The target is a protein from a Nitrospinae bacterium that contains a transcriptional coactivator p15 (PC4) C-terminal domain. The binder is an antibody Fv.

Target sequence: MSQENKLVAEIQKNDLEVVRVSLTEYKGKDYFDIRLYYREDGDWRPTKKGLTLAIGLLPELKKAIQALDKALTQQQKKEL

Starting design: VH: QVQLQQSGAELVKPGASVKISCKASGYTFTAYDINWVKQRPGKGLEWIGQIITGTGFVNYNGKFKGKATLTADKSSSTAYMQFSSLTSEDSAVYFCARDRLPEFDDEEYWGQGTTLTVSS VL: DIQMTQTTSSLSASLGDRVSISCRASQDVKKELNWYQQKPDGTVKLLIHYTNNLQSGVPSRFSGSGFGTDYSLTITNLEQEDIATYFCQQDFLYPLTFGAGTKLEIK

Co-folded model of the target and the binder:
Amino acid sequence: MSQENKLVAEIQKNDLEVVRVSLTEYKGKDYFDIRLYYREDGDWRPTKKGLTLAIGLLPELKKAIQALDKALTQQQKKEL
Amino acid sequence: QVQLQQSGAELVKPGASVKISCKASGYTFTAYDINWVKQRPGKGLEWIGQIITGTGFVNYNGKFKGKATLTADKSSSTAYMQFSSLTSEDSAVYFCARDRLPEFDDEEYWGQGTTLTVSS
Amino acid sequence: DIQMTQTTSSLSASLGDRVSISCRASQDVKKELNWYQQKPDGTVKLLIHYTNNLQSGVPSRFSGSGFGTDYSLTITNLEQEDIATYFCQQDFLYPLTFGAGTKLEIK
């Protein structure tokens, strides 16, 4: 992964894995990256599991996350 | 029928630049990512990087960052790899490969390879 | 970077034989291990992804196994068309890395 990433958020999946949300730039265009990282010798290393999308798609992702939240059953909501 | 057709062999001098093309056909170009791989004869394969054709974003192997530049032209369904400041270490066969789409399309396709010879 | 080691650089066998090609990773690659075939004419194709998932059109005499750091490709009932070099490749962590290859020759 590029060393030019700006870490925005991190979700701990377990002791060895985190999901990082980052901002990055390539050739004058802005992107966001959501990616699984693995702990290796005190550092976090990027895995191939993730996605990089143009920043202009962020509103559509927000809509998708809102739709996910609304689709949860009452039972599933107890886990939040 | 999916095909990746690479440009022909190149013979260049040290210090020059070269641009190798990979023309895709038989599928929606912007839906699949393209990897580039280096092979010196009798040696292993080295991953150079992956271009996300739909956005133009590139994941580089740090060894090739600054040496190789990956681009894509959506209008011609063609991926490109450009090298600068060539040395004899850059003499190799270079492949482009269309990645799989996990859960949707399990097929990976490779170009025929482009031989680059850097000779003084 | 994860180093992929194929200690056998070449292997010679007879038609109809069973052979296994070994690949060792410098760390656990979580079964994210692929096998590639390069024919003598230079063409490359993916045979197996994620340890043991055969790609479409690959004969069932090819199989893969392994976990952790140790993986193998097995070919049974060898045929003339199996003359090739076989590479393992991990796609667990960037950068993606390959083994040096094992050249298979048929006597």

Binder residues are marked HC (heavy chain) or LC (light chain) and numbered sequentially along each chain; unmarked residues are the target's. The site spans strands bearing T24, Y26, Y31, Y38 and T52, and a stretch running from R45 into the loop of T47, K48 and K49. Every structure and outcome here comes from prediction, not measurement. Each mutant is made from, and compared with, the best design so far, called the incumbent.

## Mutant 1

Problem: What do HC G56W and LC F92E, L93D and L96F do together?

Solution: Computed binding goes down, and no reliable pose emerges. In the starting design, LC F92 rests against Y38 and T47, and LC L93 against T47. Carboxylates may suit this surface poorly, though the added bulk at the other positions could also matter.

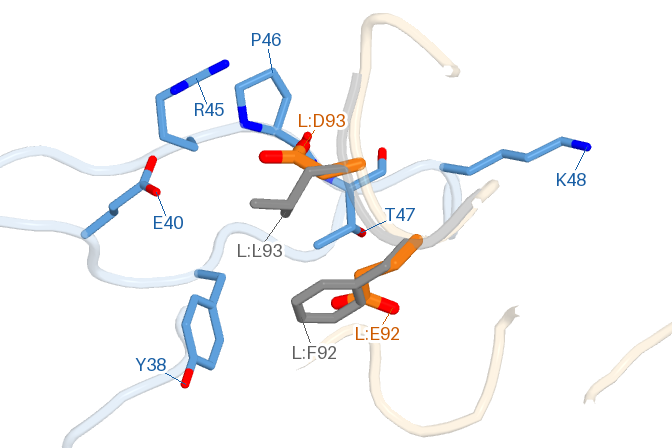
LC L93D and F92E overlaid on the earlier pose near target Y38, T47 and K48, with old side chains gray, new ones orange and target residues blue. Dashes in these pictures mark polar contacts in a single prediction; a bond that most other predictions lack is treated as absent in the text.

## Mutant 2

Problem: How does HC T55M fare with LC Q27N, F92I and Y94E?

Solution: The mutant ranks lower, with its placement uncertain. It removes the rings of LC F92 and Y94, which lie against T47 and K48 respectively, and shortens LC Q27, which hydrogen-bonds to E40. Any of these could contribute.

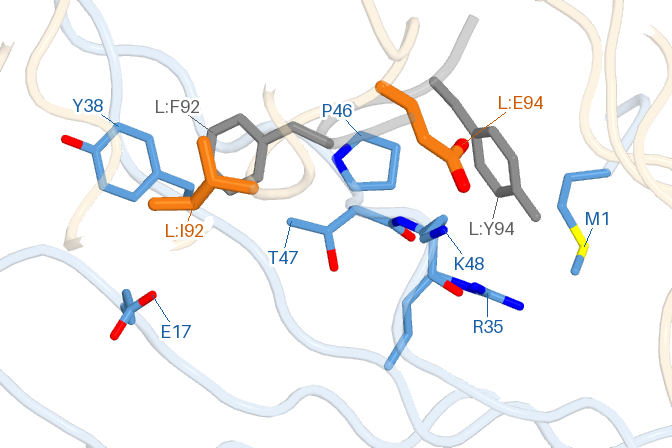
LC Y94E and F92I near target Y38, P46, T47 and K48.

## Mutant 3

Problem: What follows from HC G54S, G56L, F57Y and V58A?

Solution: Computed binding goes up, making this the incumbent. HC Y57 keeps the phenylalanine's packing on T24, Y26, Y31 and T52 and adds a hydrogen bond to Q3, which the HC A58 backbone also reaches. The HC L70 backbone now bonds to Y26, and HC T71 meets K27. Smaller HC A58 may let the framework settle closer, but no mutation can be credited alone.

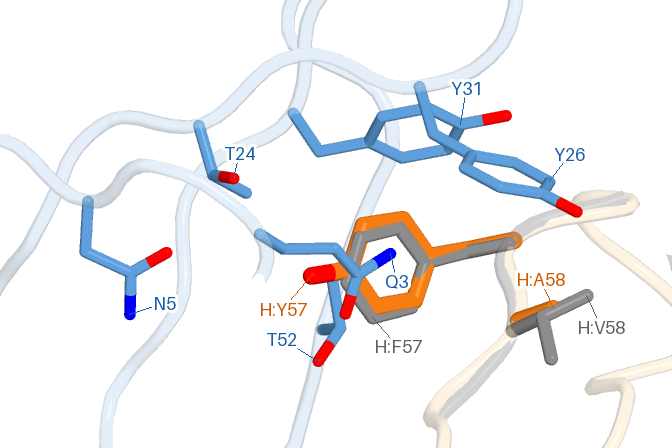
HC F57Y and V58A with target Q3, T24, Y26, Y31 and T52.

## Mutant 4

Problem: What does LC F92L do by itself?

Solution: It underperforms in silico and yields no dependable pose. LC F92 packs against Y38 while its backbone bonds to that of K48. Leucine is still hydrophobic, but probably cannot replace the ring's contact in this setting.

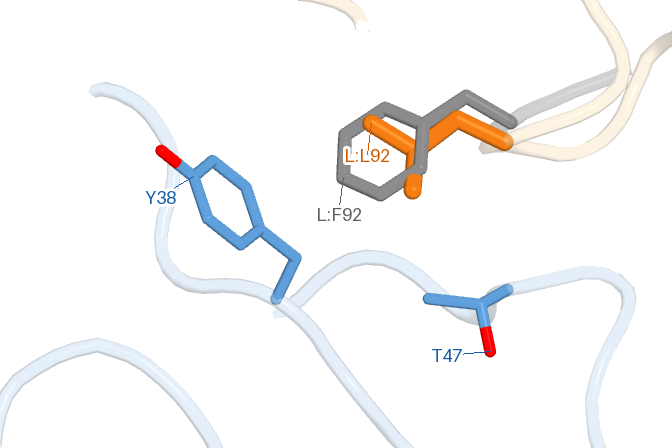
LC F92L beside target Y38 and T47.

## Mutant 5

Problem: What is the effect of HC Y57V?

Solution: Computed binding falls sharply, and the pose becomes unreliable. HC Y57 spreads across T24, Y26, Y31 and T52. Valine is presumably too short to cover this partly aromatic patch, and it has no hydroxyl to offer.

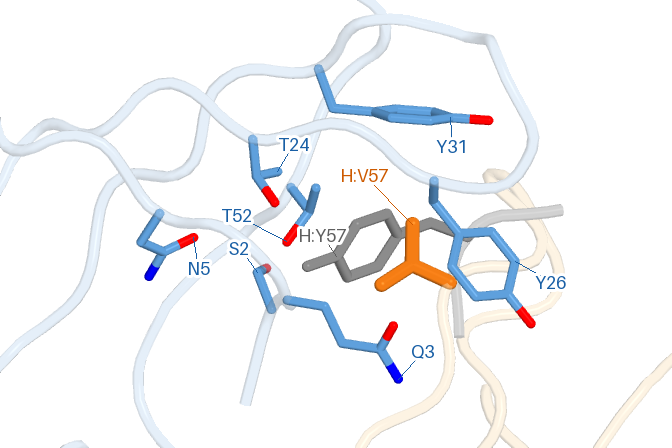
HC Y57V facing target T24, Y26, Y31 and T52.

## Mutant 6

Problem: How do HC T55I, L56D and A58D combine with LC Y94V?

Solution: The set is computed to be strongly unfavorable, with no clear docking. Aspartates replace nonpolar residues beside Y26, where shedding water may be costly. Valine also removes the LC Y94 ring that lies along T47 and K48.

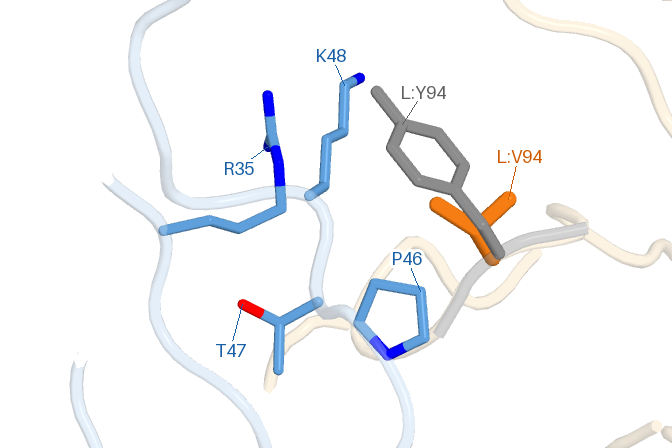
LC Y94V near target P46, T47 and K48.

## Mutant 7

Problem: What happens with HC I52Q and LC N52D, F92L and L93Y?

Solution: This mutant outperforms the incumbent in silico and replaces it. LC Y93 takes over the packing on Y38, while LC L92 keeps the backbone bond to K48 and leans on K49. LC K30 leaves Y38 for a salt bridge with E17, and the LC D1 backbone replaces LC Q27 in bonding to E40. HC Q52 only grazes T52, and LC D52 makes no lasting contact. Since LC F92L alone ranks lower, its companions appear to compensate, plausibly through the neighboring ring.

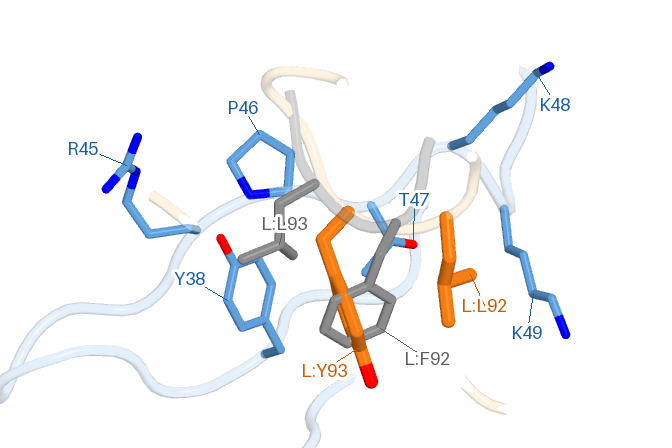
LC L93Y and F92L with target Y38, T47, K48 and K49.

## Mutant 8

Problem: How does LC L92K compare?

Solution: It ranks far lower, and the model cannot place it confidently. LC L92 sits against K49 and bonds to the K48 backbone, so a lysine here probably meets repulsion from both.

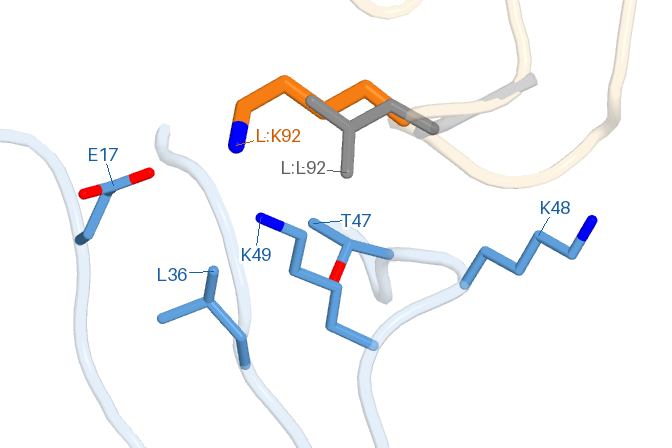
LC L92K near target E17, K48 and K49.

## Mutant 9

Problem: What comes of HC T55I and N59D with LC K30N and L92Y?

Solution: Computed binding drops steeply. HC I55 adds packing on Y31 and T52, and LC Y92 trades K49 for T47 and a hydrogen bond to E17. However, LC N30 loses the E17 salt bridge, and the backbone bonds from LC Y94 to P46 and LC D1 to E40 disappear. These losses seem to outweigh the gains.

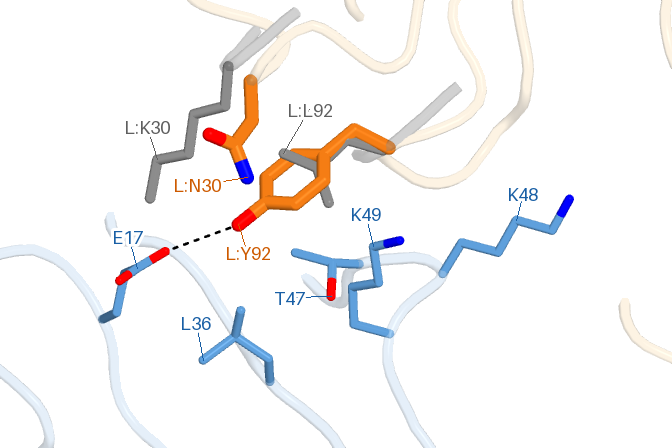
LC L92Y and K30N near target E17, T47, K48 and K49.

## Mutant 10

Problem: Where do HC Q52E and Y57N with LC Q27M and Y94H rank?

Solution: They rank far lower, without a trustworthy pose. HC Q52 and LC Q27 make only glancing contacts, so the likelier cause is shrinking the tyrosines that cover the Y26 patch and P46 through K48.

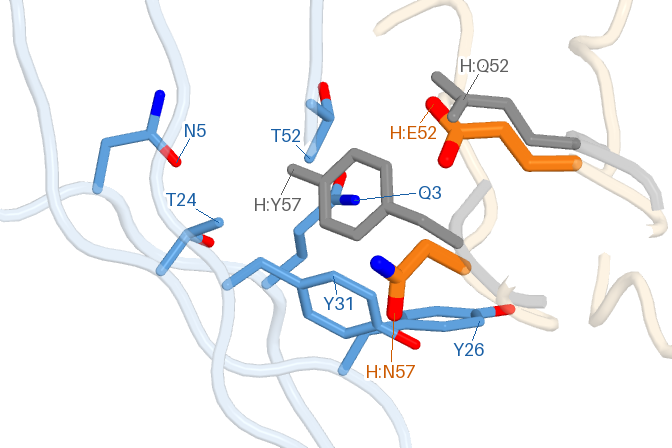
HC Y57N and Q52E overlaid on the earlier pose by target Y26, Y31 and T52.

## Mutant 11

Problem: What do HC Q52L, T55L and Y57L do alongside LC D91W?

Solution: The mutant greatly underperforms in silico, its pose unresolved. Tryptophan cannot keep the salt bridge from LC D91 to K48, and leucine lacks the flat face of HC Y57. Hydrophobicity seems a poor substitute for charge and shape.

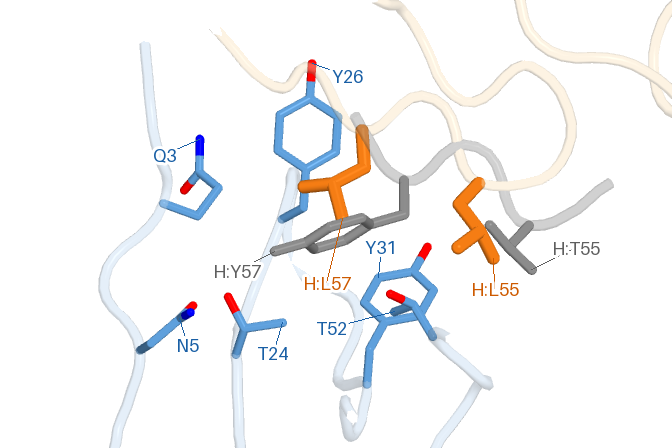
HC Y57L and T55L by target T24, Y26, Y31 and T52.

## Mutant 12

Problem: How do HC Y57Q and D99R fare with LC Y93Q and P95E?

Solution: Computed binding goes far down, and no convincing complex forms. HC D99 pairs with K48, which arginine would be expected to repel. The glutamines also remove the rings facing Y26 and Y38.

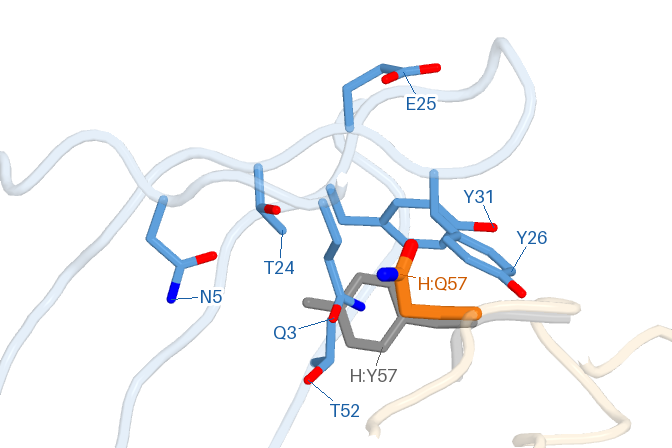
HC Y57Q overlaid on the earlier pose by target T24, Y26 and Y31.

## Mutant 13

Problem: What does HC L101E change?

Solution: It is computed to be favorable and is carried forward. Neither residue at this CDR-H3 position touches the target steadily, so contacts do not explain the gain. Longer-range attraction to the basic site is one possibility.

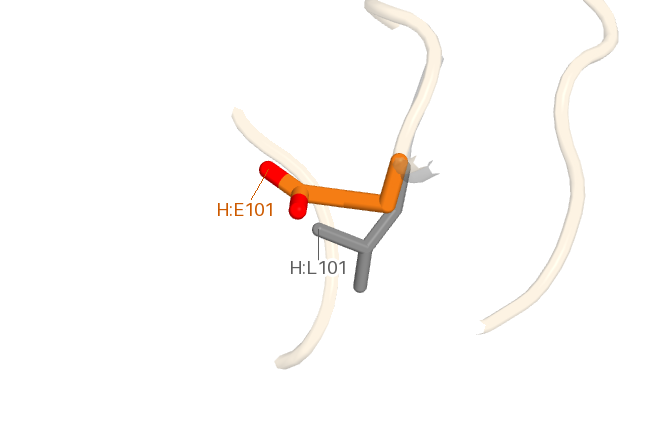
HC L101E, with no target residue close enough to draw.

## Mutant 14

Problem: What results from HC T55Q?

Solution: Computed binding is about level, so the incumbent stays. HC Q55 keeps the backbone bond to Y31, touches L53 and hydrogen-bonds to the A54 backbone, while HC L56 gains a backbone bond to Y31. The cost of ordering a flexible side chain may offset these additions.

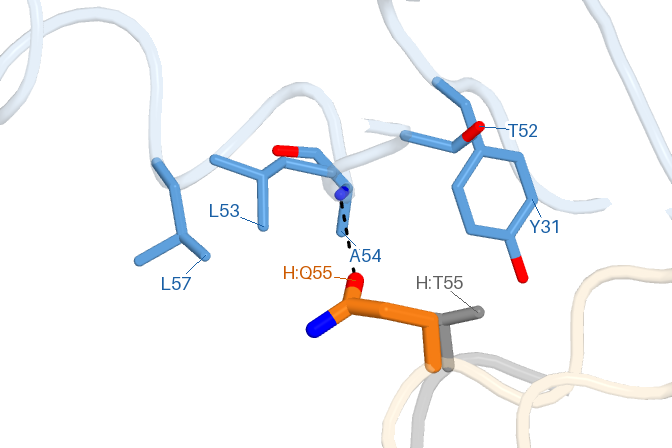
HC T55Q with target Y31, L53 and A54.

## Mutant 15

Problem: How do HC T55R, L56I and Y57F work with LC Y94G?

Solution: The combination ranks much lower and has no reliable pose. HC F57 keeps a ring but cannot make the tyrosine's hydrogen bond, now directed to T24. Phenylalanine docks here in the starting design, so suspicion falls more on the other mutations, especially the glycine that strips away packing on P46, T47 and K48.

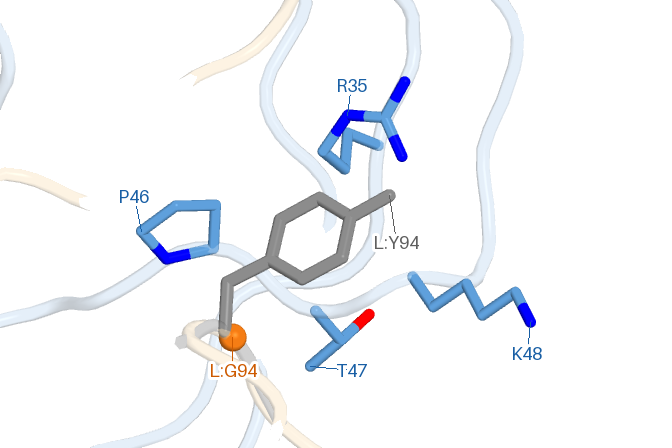
LC Y94G overlaid on the earlier pose near target P46, T47 and K48.

## Mutant 16

Problem: What follows from HC Y57T with LC K30F, K31D and T51A?

Solution: A large fall in computed binding follows, and the docking is uncertain. LC K31 and T51 have no steady target contacts, which points toward the loss of the HC Y57 ring or of the salt bridge from LC K30 to E17.

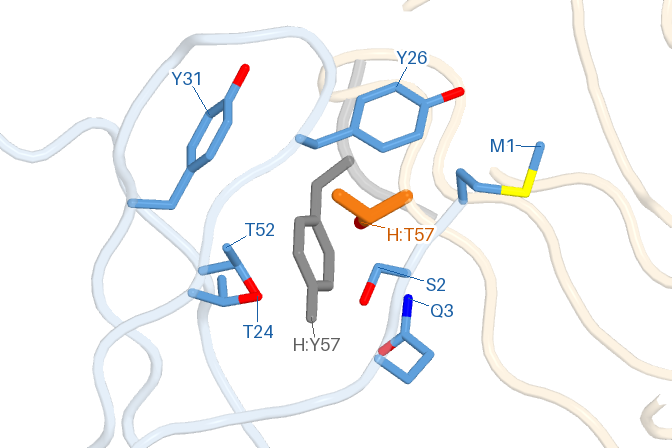
HC Y57T facing target T24, Y26, Y31 and T52.

## Mutant 17

Problem: How do HC Y57P and D99E fare with LC L92I and Y93L?

Solution: They underperform by a wide margin in silico, leaving no clear pose. HC E99 keeps the charge that pairs with K48, but the rings on the Y26 and Y38 patches are gone. Proline may also distort CDR-H2.

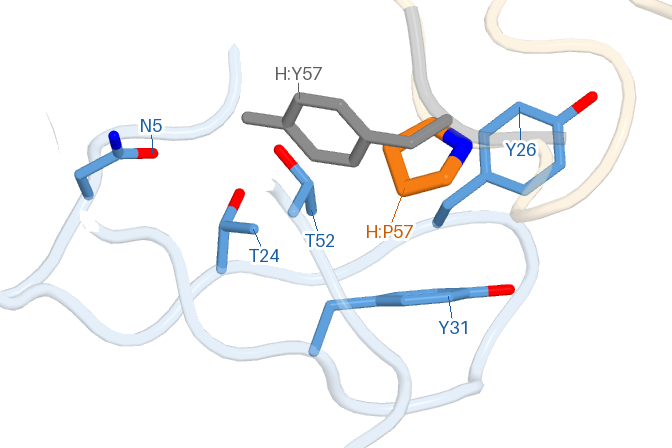
HC Y57P by target T24, Y26, Y31 and T52.

## Mutant 18

Problem: What is the effect of HC Y57M with LC Q27N, D91K and Y94D?

Solution: The set is computed to be highly unfavorable, with no dependable placement. LC K91 puts a like charge where a salt bridge to K48 was, and the HC Y57 and LC Y94 rings both go. Their separate costs are unknown.

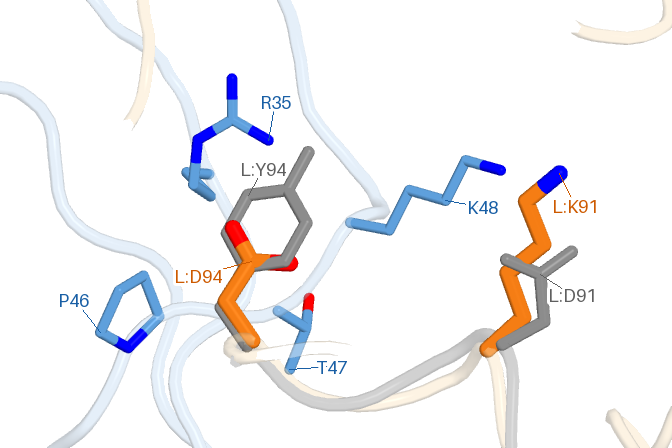
LC Y94D and D91K overlaid on the earlier pose near target P46, T47 and K48.

## What the target wants

The overall best is mutant 13, carrying HC I52Q, G54S, G56L, F57Y, V58A and L101E with LC N52D, F92L and L93Y. It ranks far higher than the start, and its predicted interface is moderately confident.

Final design: VH: QVQLQQSGAELVKPGASVKISCKASGYTFTAYDINWVKQRPGKGLEWIGQIQTSTLYANYNGKFKGKATLTADKSSSTAYMQFSSLTSEDSAVYFCARDREPEFDDEEYWGQGTTLTVSS VL: DIQMTQTTSSLSASLGDRVSISCRASQDVKKELNWYQQKPDGTVKLLIHYTDNLQSGVPSRFSGSGFGTDYSLTITNLEQEDIATYFCQQDLYYPLTFGAGTKLEIK

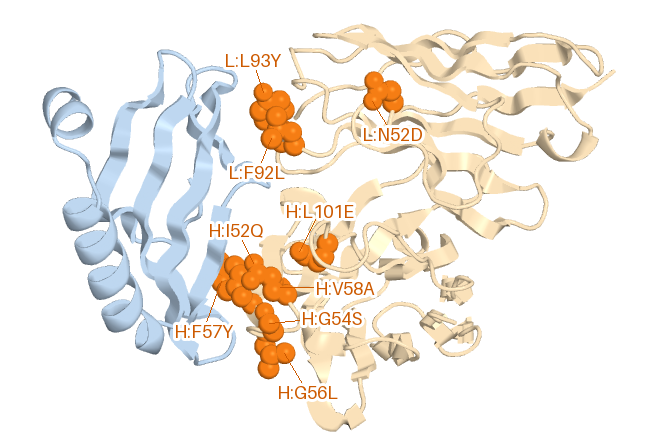
The final complex, with the target pale blue, the binder pale orange and side chains that differ from the start as orange spheres.

The predictions favor an aromatic ring at HC 57, with tyrosine covering T24, Y26, Y31 and T52, supported by HC A58 and Y60 against Y26. HC 55 bonds to Y31 through its backbone and accepts threonine or glutamine. In CDR-L3, they favor tyrosines at LC 93 and 94 along Y38 and P46 through K48, with leucine at LC 92 when the neighboring ring is present.

Complementary charges surround this packing: HC D99 and LC D91 pair with K48, LC E32 with K49, LC D1 with R45, and LC K30 with E17. Glutamate at HC 101 is also favored, despite making no steady contact.

The clearest things to avoid are valine at HC 57 and lysine at LC 92, each strongly disfavored alone. Other nonaromatic residues at HC 57, replacements for LC Y94 and broken salt bridges also accompany lower predicted binding, though only in combination with other mutations.